# Edits to a helical minibinder for a carboxypeptidase-like protein

How can a helix hold on to a surface that is oily in the middle and charged around the edges? That was the problem posed by this site on a carboxypeptidase-like protein from Flavobacteriaceae, where methionine and aromatic side chains lay among acidic loops and exposed backbone. A partner had to cover the hydrophobic groups without stranding the polar ones. All structures and binding effects here were computed, not measured, and may be mistaken.

Target sequence: MRYLTVLVFILFSGFCFSQNNGSIQGIVLDGEINDEPLMYANVFIEGTTVASSSDENGLFYFQNLADGNYTLVYSFAGYETKKLNVKVASSQKTSVSVSLSARTISFTDSSSLIKSEKGKD

Starting binder: SIEKLIERLIRLAKRLVQVLAMLYGGKAEDVDLDDFETIVEKFLKLIEKLMKKVKDNEKYEKQLKELKKAFKLLLKKVKEYKKKKEEEENN

Predicted complex (target, then binder):
Amino acid sequence: MRYLTVLVFILFSGFCFSQNNGSIQGIVLDGEINDEPLMYANVFIEGTTVASSSDENGLFYFQNLADGNYTLVYSFAGYETKKLNVKVASSQKTSVSVSLSARTISFTDSSSLIKSEKGKD
Amino acid sequence: SIEKLIERLIRLAKRLVQVLAMLYGGKAEDVDLDDFETIVEKFLKLIEKLMKKVKDNEKYEKQLKELKKAFKLLLKKVKEYKKKKEEEENN
Repeated sequence: MRYLTVLVFILFSGFCFSQNNGSIQGIVLDGEINDEPLMYANVFIEGTTVASSSDENGLFYFQNLADGNYTLVYSFAGYETKKLNVKVASSQKTSVSVSLSARTISFTDSSSLIKSEKGKD
Repeated sequence: SIEKLIERLIRLAKRLVQVLAMLYGGKAEDVDLDDFETIVEKFLKLIEKLMKKVKDNEKYEKQLKELKKAFKLLLKKVKEYKKKKEEEENN
């Protein structure tokens, strides 16, 4: 009787000690504008539904991560998607910095669209 | 500074117009349209917040009004393109 109670306590103690307290913090930069902060870029952990967005200062955070290797996927509309492998250790902050570059854009295409919109204003 | 933030917004507006041109030209079909729409909406909210902060500055108020018009037009065009693509996929 008492051994079953002790066994259950040991099992629950194991769950309590498996804390997910690693974190990732970082900054997303705009490679098209002298590496200024890139606002509202999407950052997610590949293979999961865990996602974050950069703020007005280009900053993003992930918290409550277990030890392991993570692949961060960085995207912004019209920019090249980048992936970065990051190693996370419990009770530590992992800091990363990434610069995103725009995809090649034809001046002819953008000039035509700009003229059309200006003409309607 | 607020001036630097406005300058960043102006440059981003121009970049996003270029992305829109790529979409209409068929050169950017892998752009996530839901993400693009969400980003433009977030910038519009930021611009409206900044307009409240700079009510007494005519220069910044004028710049932010032009930015608001640009981002509203971007939002309209992204929504039109998104609807067009959804209709093509359903048909």

The binder met the target mainly through its first two helices and the loop between them. Each mutant was compared with the baseline, the best design up to that point.

## L9R and K27L

The first mutant, combining L9R in helix 1 with K27L in the loop, underperformed in silico. Binder Leu9 had rested against target Met39, while binder Lys27 only grazed target Ser106. The mutant could not be placed reliably. A charge beside methionine was a plausible cause, but the edits were not separated.

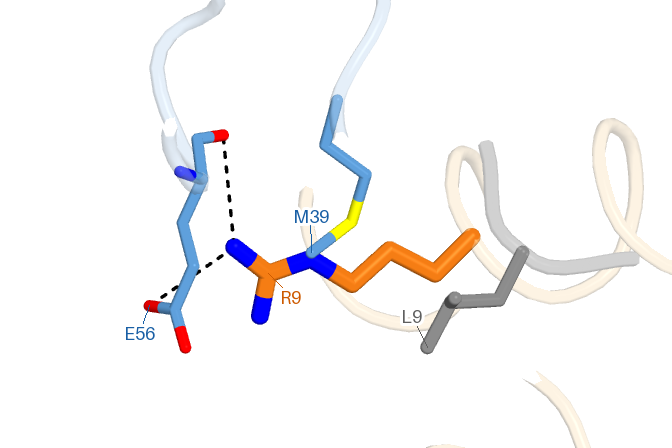
L9R near target Met39 and Glu56, with the old side chain gray, the new one orange and target residues blue. These views use one predicted model apiece and draw its polar contacts as dashes; the discussion ignores those that don't recur across predictions.

## I39F

I39F, in helix 2, was predicted to weaken binding. Binder Ile39 had leaned on target Phe76, and with phenylalanine there, no trustworthy pose emerged. Perhaps the rigid ring needed more room than the site offered.

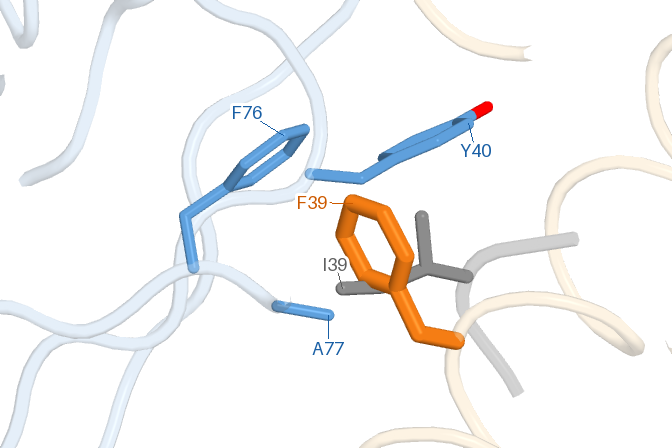
I39F with target Tyr40, Phe76 and Ala77.

## A28R

The loop edit A28R left predicted binding about the same. Binder Ala28 had just brushed target Arg103, whereas arginine reached target Gly78 and hydrogen-bonded to its backbone. Immobilizing a flexible side chain may have cost what the bond earned.

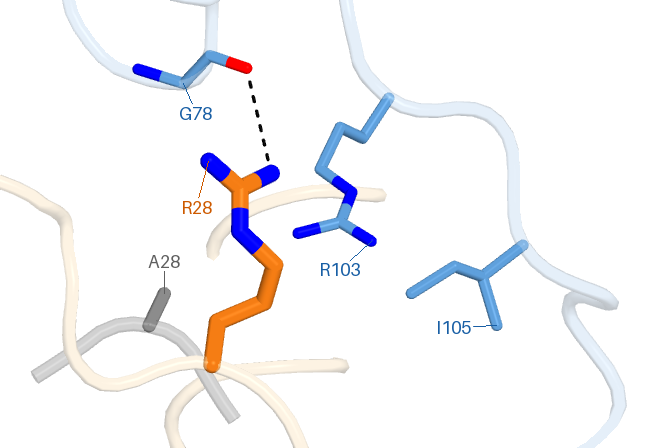
A28R with target Gly78, Arg103 and Ile105.

## K4E

Reversing a charge in helix 1 with K4E made no real difference in silico. Neither lysine nor glutamate kept a lasting contact with the target, so the starting design remained the baseline.

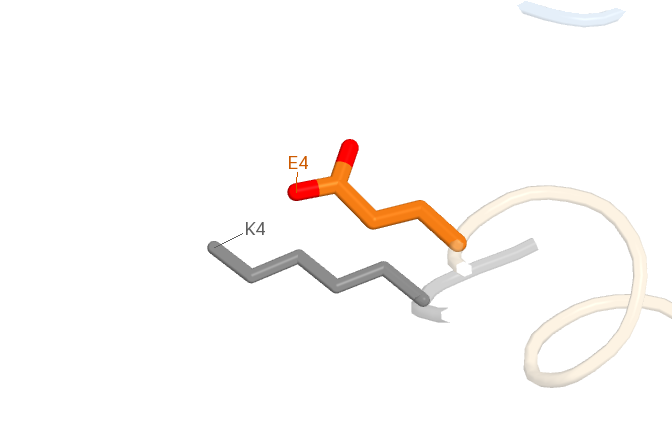
K4E, with no target residue close enough to draw.

## L12M

L12M, in helix 1, was predicted to strengthen binding and became the baseline. Both side chains touched target Phe76, and binder Phe43 actually lost its contact with that ring. The contacts alone did not explain the gain, though unbranched methionine, with its polarizable sulfur, may have fitted the aromatic surface more closely.

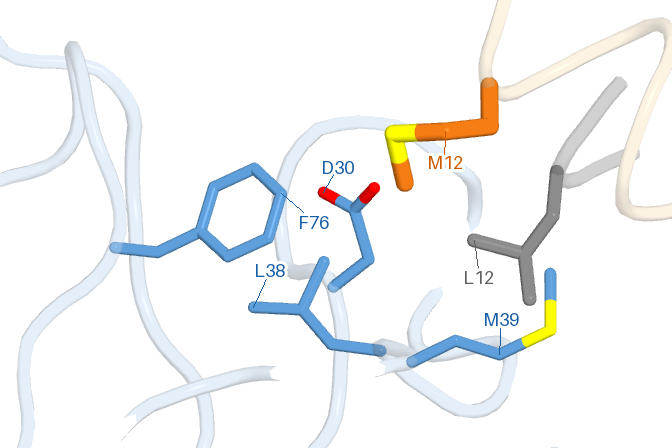
L12M with target Asp30, Leu38, Met39 and Phe76.

## D35Q and K49R

Together, D35Q and K49R in helix 2 outperformed the baseline in silico, and both were carried forward. Binder Asp35 had hydrogen-bonded to target Asn42. Glutamine instead bonded to target Ser75 and the backbone of Ser75 and Ala77, while lying against Phe76. Its amide can donate hydrogen bonds as well as accept them, which suits exposed backbone.

Binder Lys49 had no steady partner, but arginine formed a salt bridge with target Glu56. Either edit, or both, could have supplied the gain.

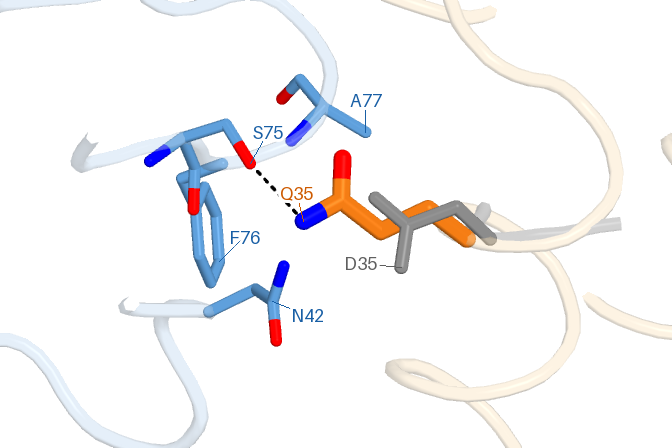
D35Q with target Asn42, Ser75, Phe76 and Ala77, the old binder overlaid on the new pose.

## L46F

With L46F in helix 2, predicted binding held level. Binder Leu46 already touched target Tyr40 and Glu56, and phenylalanine added Met39. Binder Arg8 and Ala21 also picked up contacts with target Glu36 and Ser110, respectively, yet the broader footprint brought no advantage.

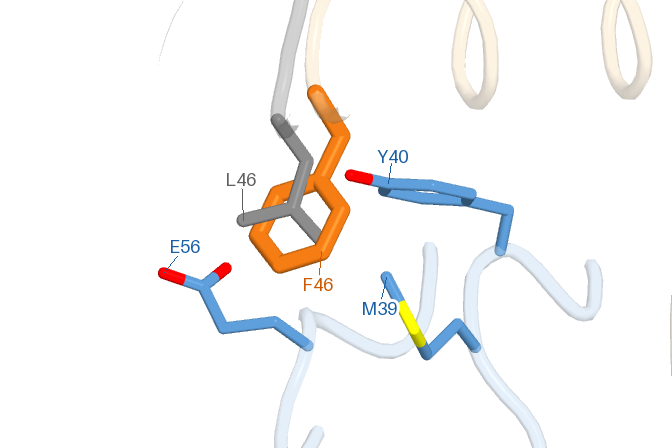
L46F with target Met39, Tyr40 and Glu56.

## M22R

M22R, in helix 1, was expected neither to help nor to hurt. In this baseline, binder Met22 only skimmed target Thr104. Arginine lay along target Ile105 and Phe107, but binder Val31 lost touch with target Ala77, possibly cancelling any benefit.

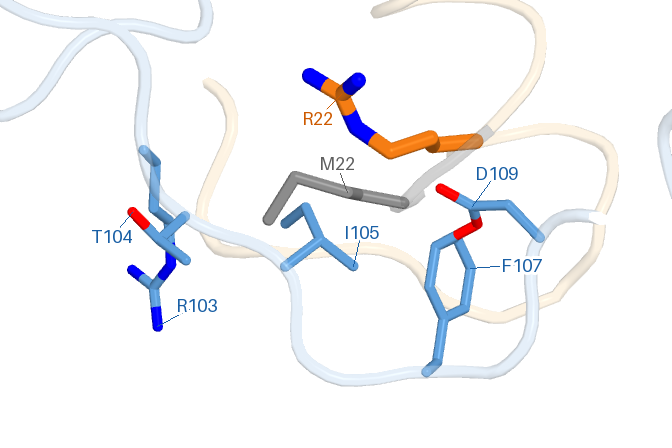
M22R with target Arg103, Thr104, Ile105, Phe107 and Asp109.

## M12L

The reversion M12L was predicted to bind worse. Where binder Met12 had sat against target Phe76, leucine made only glancing contact with target Asp30, Leu38, Met39 and Phe76. A new contact between binder Lys27 and target Asp109 did not compensate. Methionine stayed, its advantage now seen in both directions.

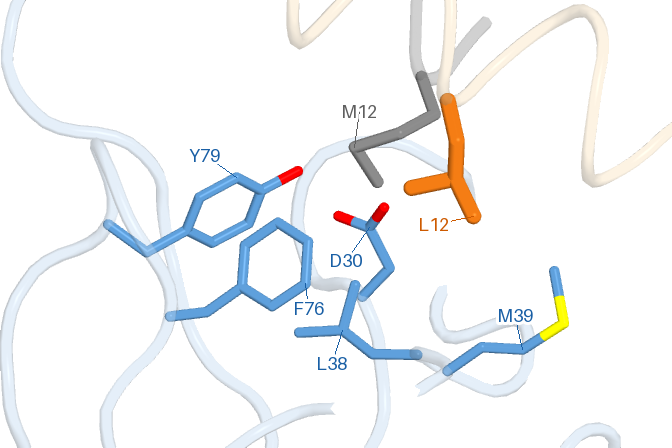
M12L with target Asp30, Leu38, Met39, Phe76 and Tyr79.

## E29Q

Removing a loop charge with E29Q was neutral in silico. Neither side chain engaged the target consistently, so there was presumably little to gain or lose.

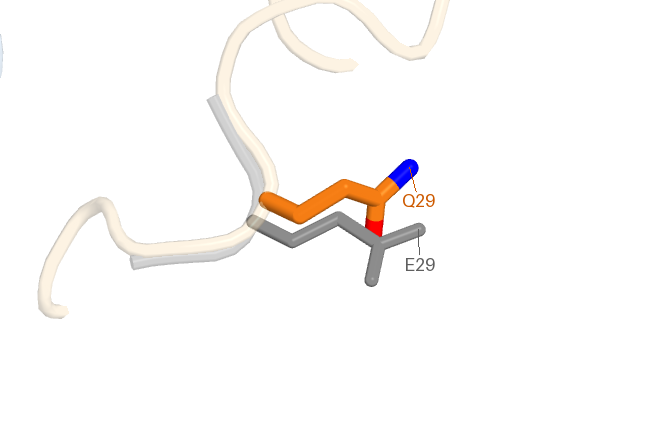
E29Q, with no target residue near enough to show.

## D30G and Q35D

Pairing D30G in the loop with Q35D in helix 2 was expected to hurt. Binder Asp30 had formed a salt bridge with target Arg103, which glycine scarcely reached. Aspartate at binder position 35 returned to target Asn42, giving up glutamine's contacts with Ser75, Phe76 and Ala77. Either loss could have been responsible.

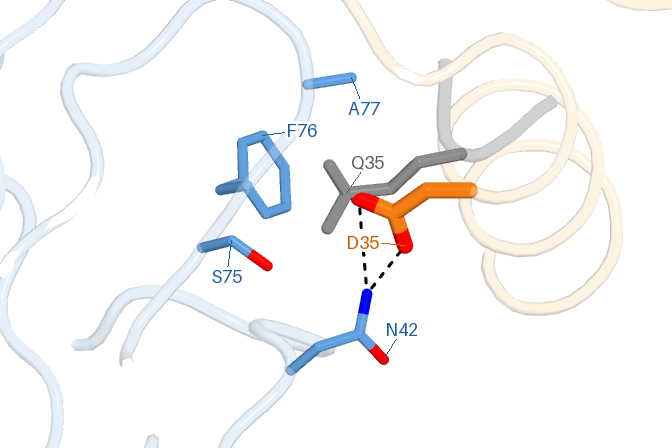
Q35D with target Asn42, Ser75, Phe76 and Ala77.

## Q18G

Q18G, in helix 1, performed much like the baseline in silico. Binder Gln18 had touched target Ile105, and glycine kept no regular contact, suggesting that this interaction contributed little.

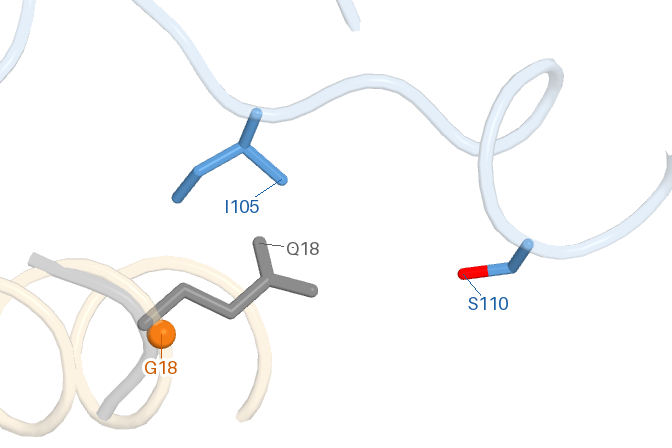
Q18G with target Ile105 and Ser110.

## I39F on the updated baseline

Tried with binder Met12, Gln35 and Arg49 in place, I39F was predicted to bind far worse. Isoleucine had still contacted target Phe76, and the mutant again lacked a credible pose. Crowding remained a reasonable inference, though no dependable structure could confirm it.

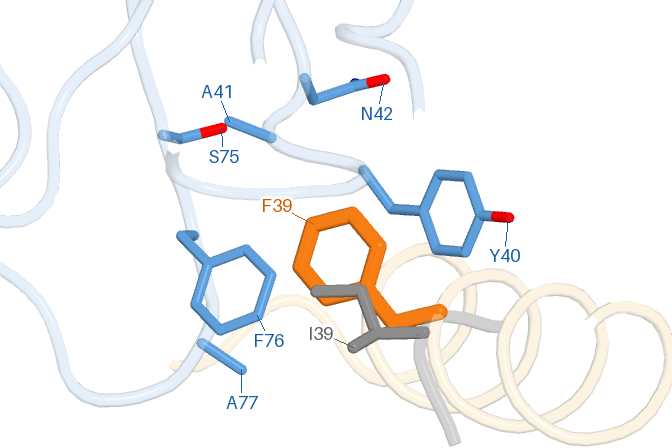
I39F with target Tyr40, Ala41, Asn42, Ser75, Phe76 and Ala77.

## L46Y

Predicted binding was essentially unchanged by L46Y. Like phenylalanine at this helix 2 position, tyrosine added target Met39 to leucine's contacts with Tyr40 and Glu56. Binder Arg8, meanwhile, lost its hydrogen bond to the backbone of target Glu56. The position seemed to tolerate rings without rewarding them.

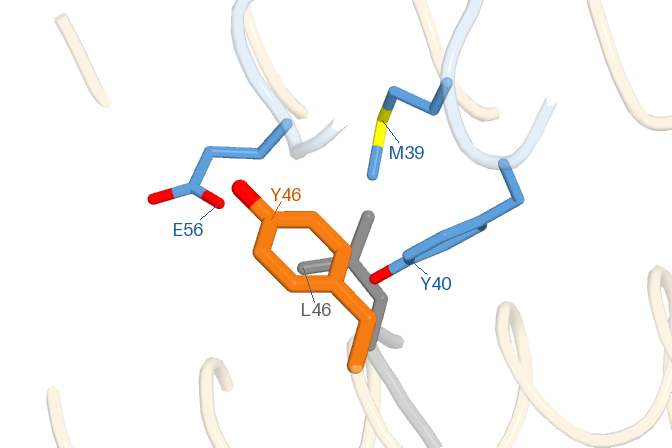
L46Y with target Met39, Tyr40 and Glu56.

## R11K and Q18Y

The mutant carrying R11K and Q18Y, both in helix 1, matched the baseline in silico. Lysine kept binder Arg11's contact with target Ile33 but dropped its salt bridge to Glu36. Tyrosine lost binder Gln18's contact with target Ile105. Neither interaction appeared essential, unless the edits masked each other.

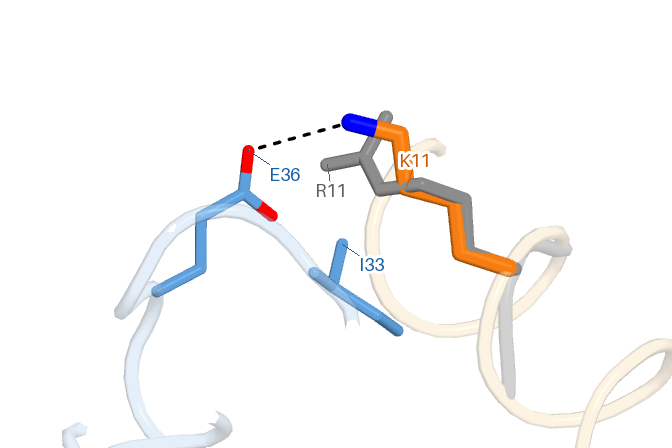
R11K with target Ile33 and Glu36, the old binder overlaid on the new pose.

## V19I and Q35D

V19I in helix 1, combined with Q35D in helix 2, underperformed in silico. Isoleucine touched target Gly78 just as valine had, and binder Leu5 gained contact with target Glu56. Aspartate again traded glutamine's network around target Ser75 to Ala77 for a bond to Asn42, making it the likelier culprit.

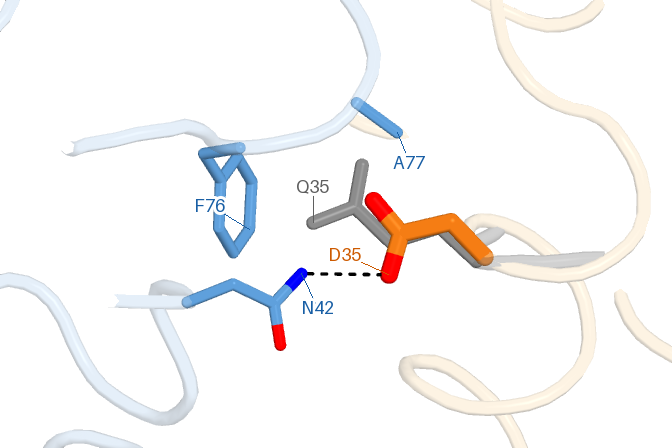
Q35D with target Asn42, Phe76 and Ala77, the old binder overlaid on the new pose.

## V19I

On its own, V19I was predicted to bind better, and it was kept. Isoleucine still met target Gly78, and its extra carbon may have filled the space that glycine leaves open. Binder Val31 gained contact with target Gly78, and binder Gln35 with target Ala77. Binder Asp30 exchanged its salt bridge with target Arg103 for a backbone hydrogen bond.

This mutant differed from the previous one only at position 35, which tied that predicted loss to Q35D.

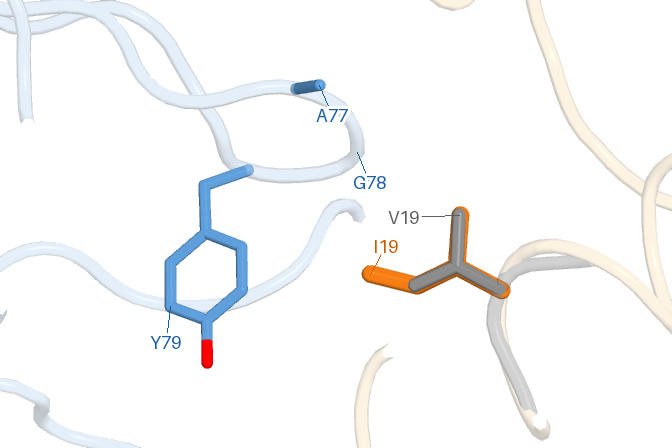
V19I with target Ala77, Gly78 and Tyr79, the old binder overlaid on the new pose.

## The final design

The best design carried L12M, V19I, D35Q and K49R. It was predicted to bind far better than the start, with a confidently modelled interface.

Final binder: SIEKLIERLIRMAKRLVQILAMLYGGKAEDVDLDQFETIVEKFLKLIERLMKKVKDNEKYEKQLKELKKAFKLLLKKVKEYKKKKEEEENN

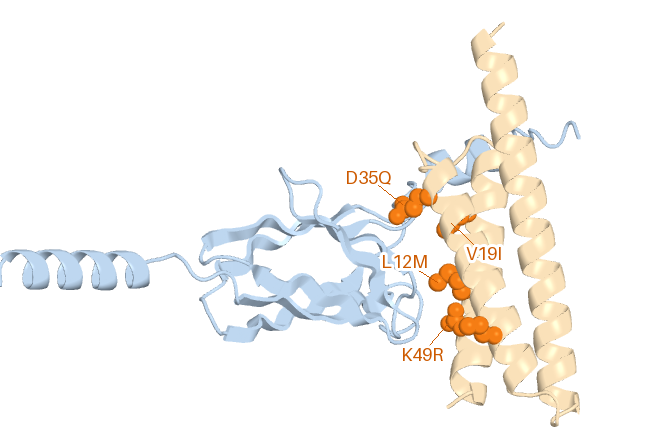
The final complex, with the target pale blue, the binder pale orange and side chains that differ from the start as orange spheres.

## What this target wants

The predictions favored a close fit along target Ser75 to Gly78. On the binder, that meant flexible methionine at 12 and branched isoleucine at 39 against target Phe76, isoleucine at 19 over target Gly78, and glutamine at 35 to hydrogen-bond with the exposed backbone.

Binder Leu5, Phe43 and Leu46 covered the hydrophobic patch at target Met39 and Tyr40. At the rim, binder Arg11 and Arg49 paired with target Glu36 and Glu56, respectively, although the first bridge looked dispensable and the second was never tested alone.

The predictions argued against phenylalanine at binder position 39, aspartate at 35 and leucine at 12, and less clearly against the pairs involving L9R or D30G. Extra contacts from positions 22, 28 and 46 earned nothing appreciable. What seemed to count was how well each side chain suited the surface around target Phe76.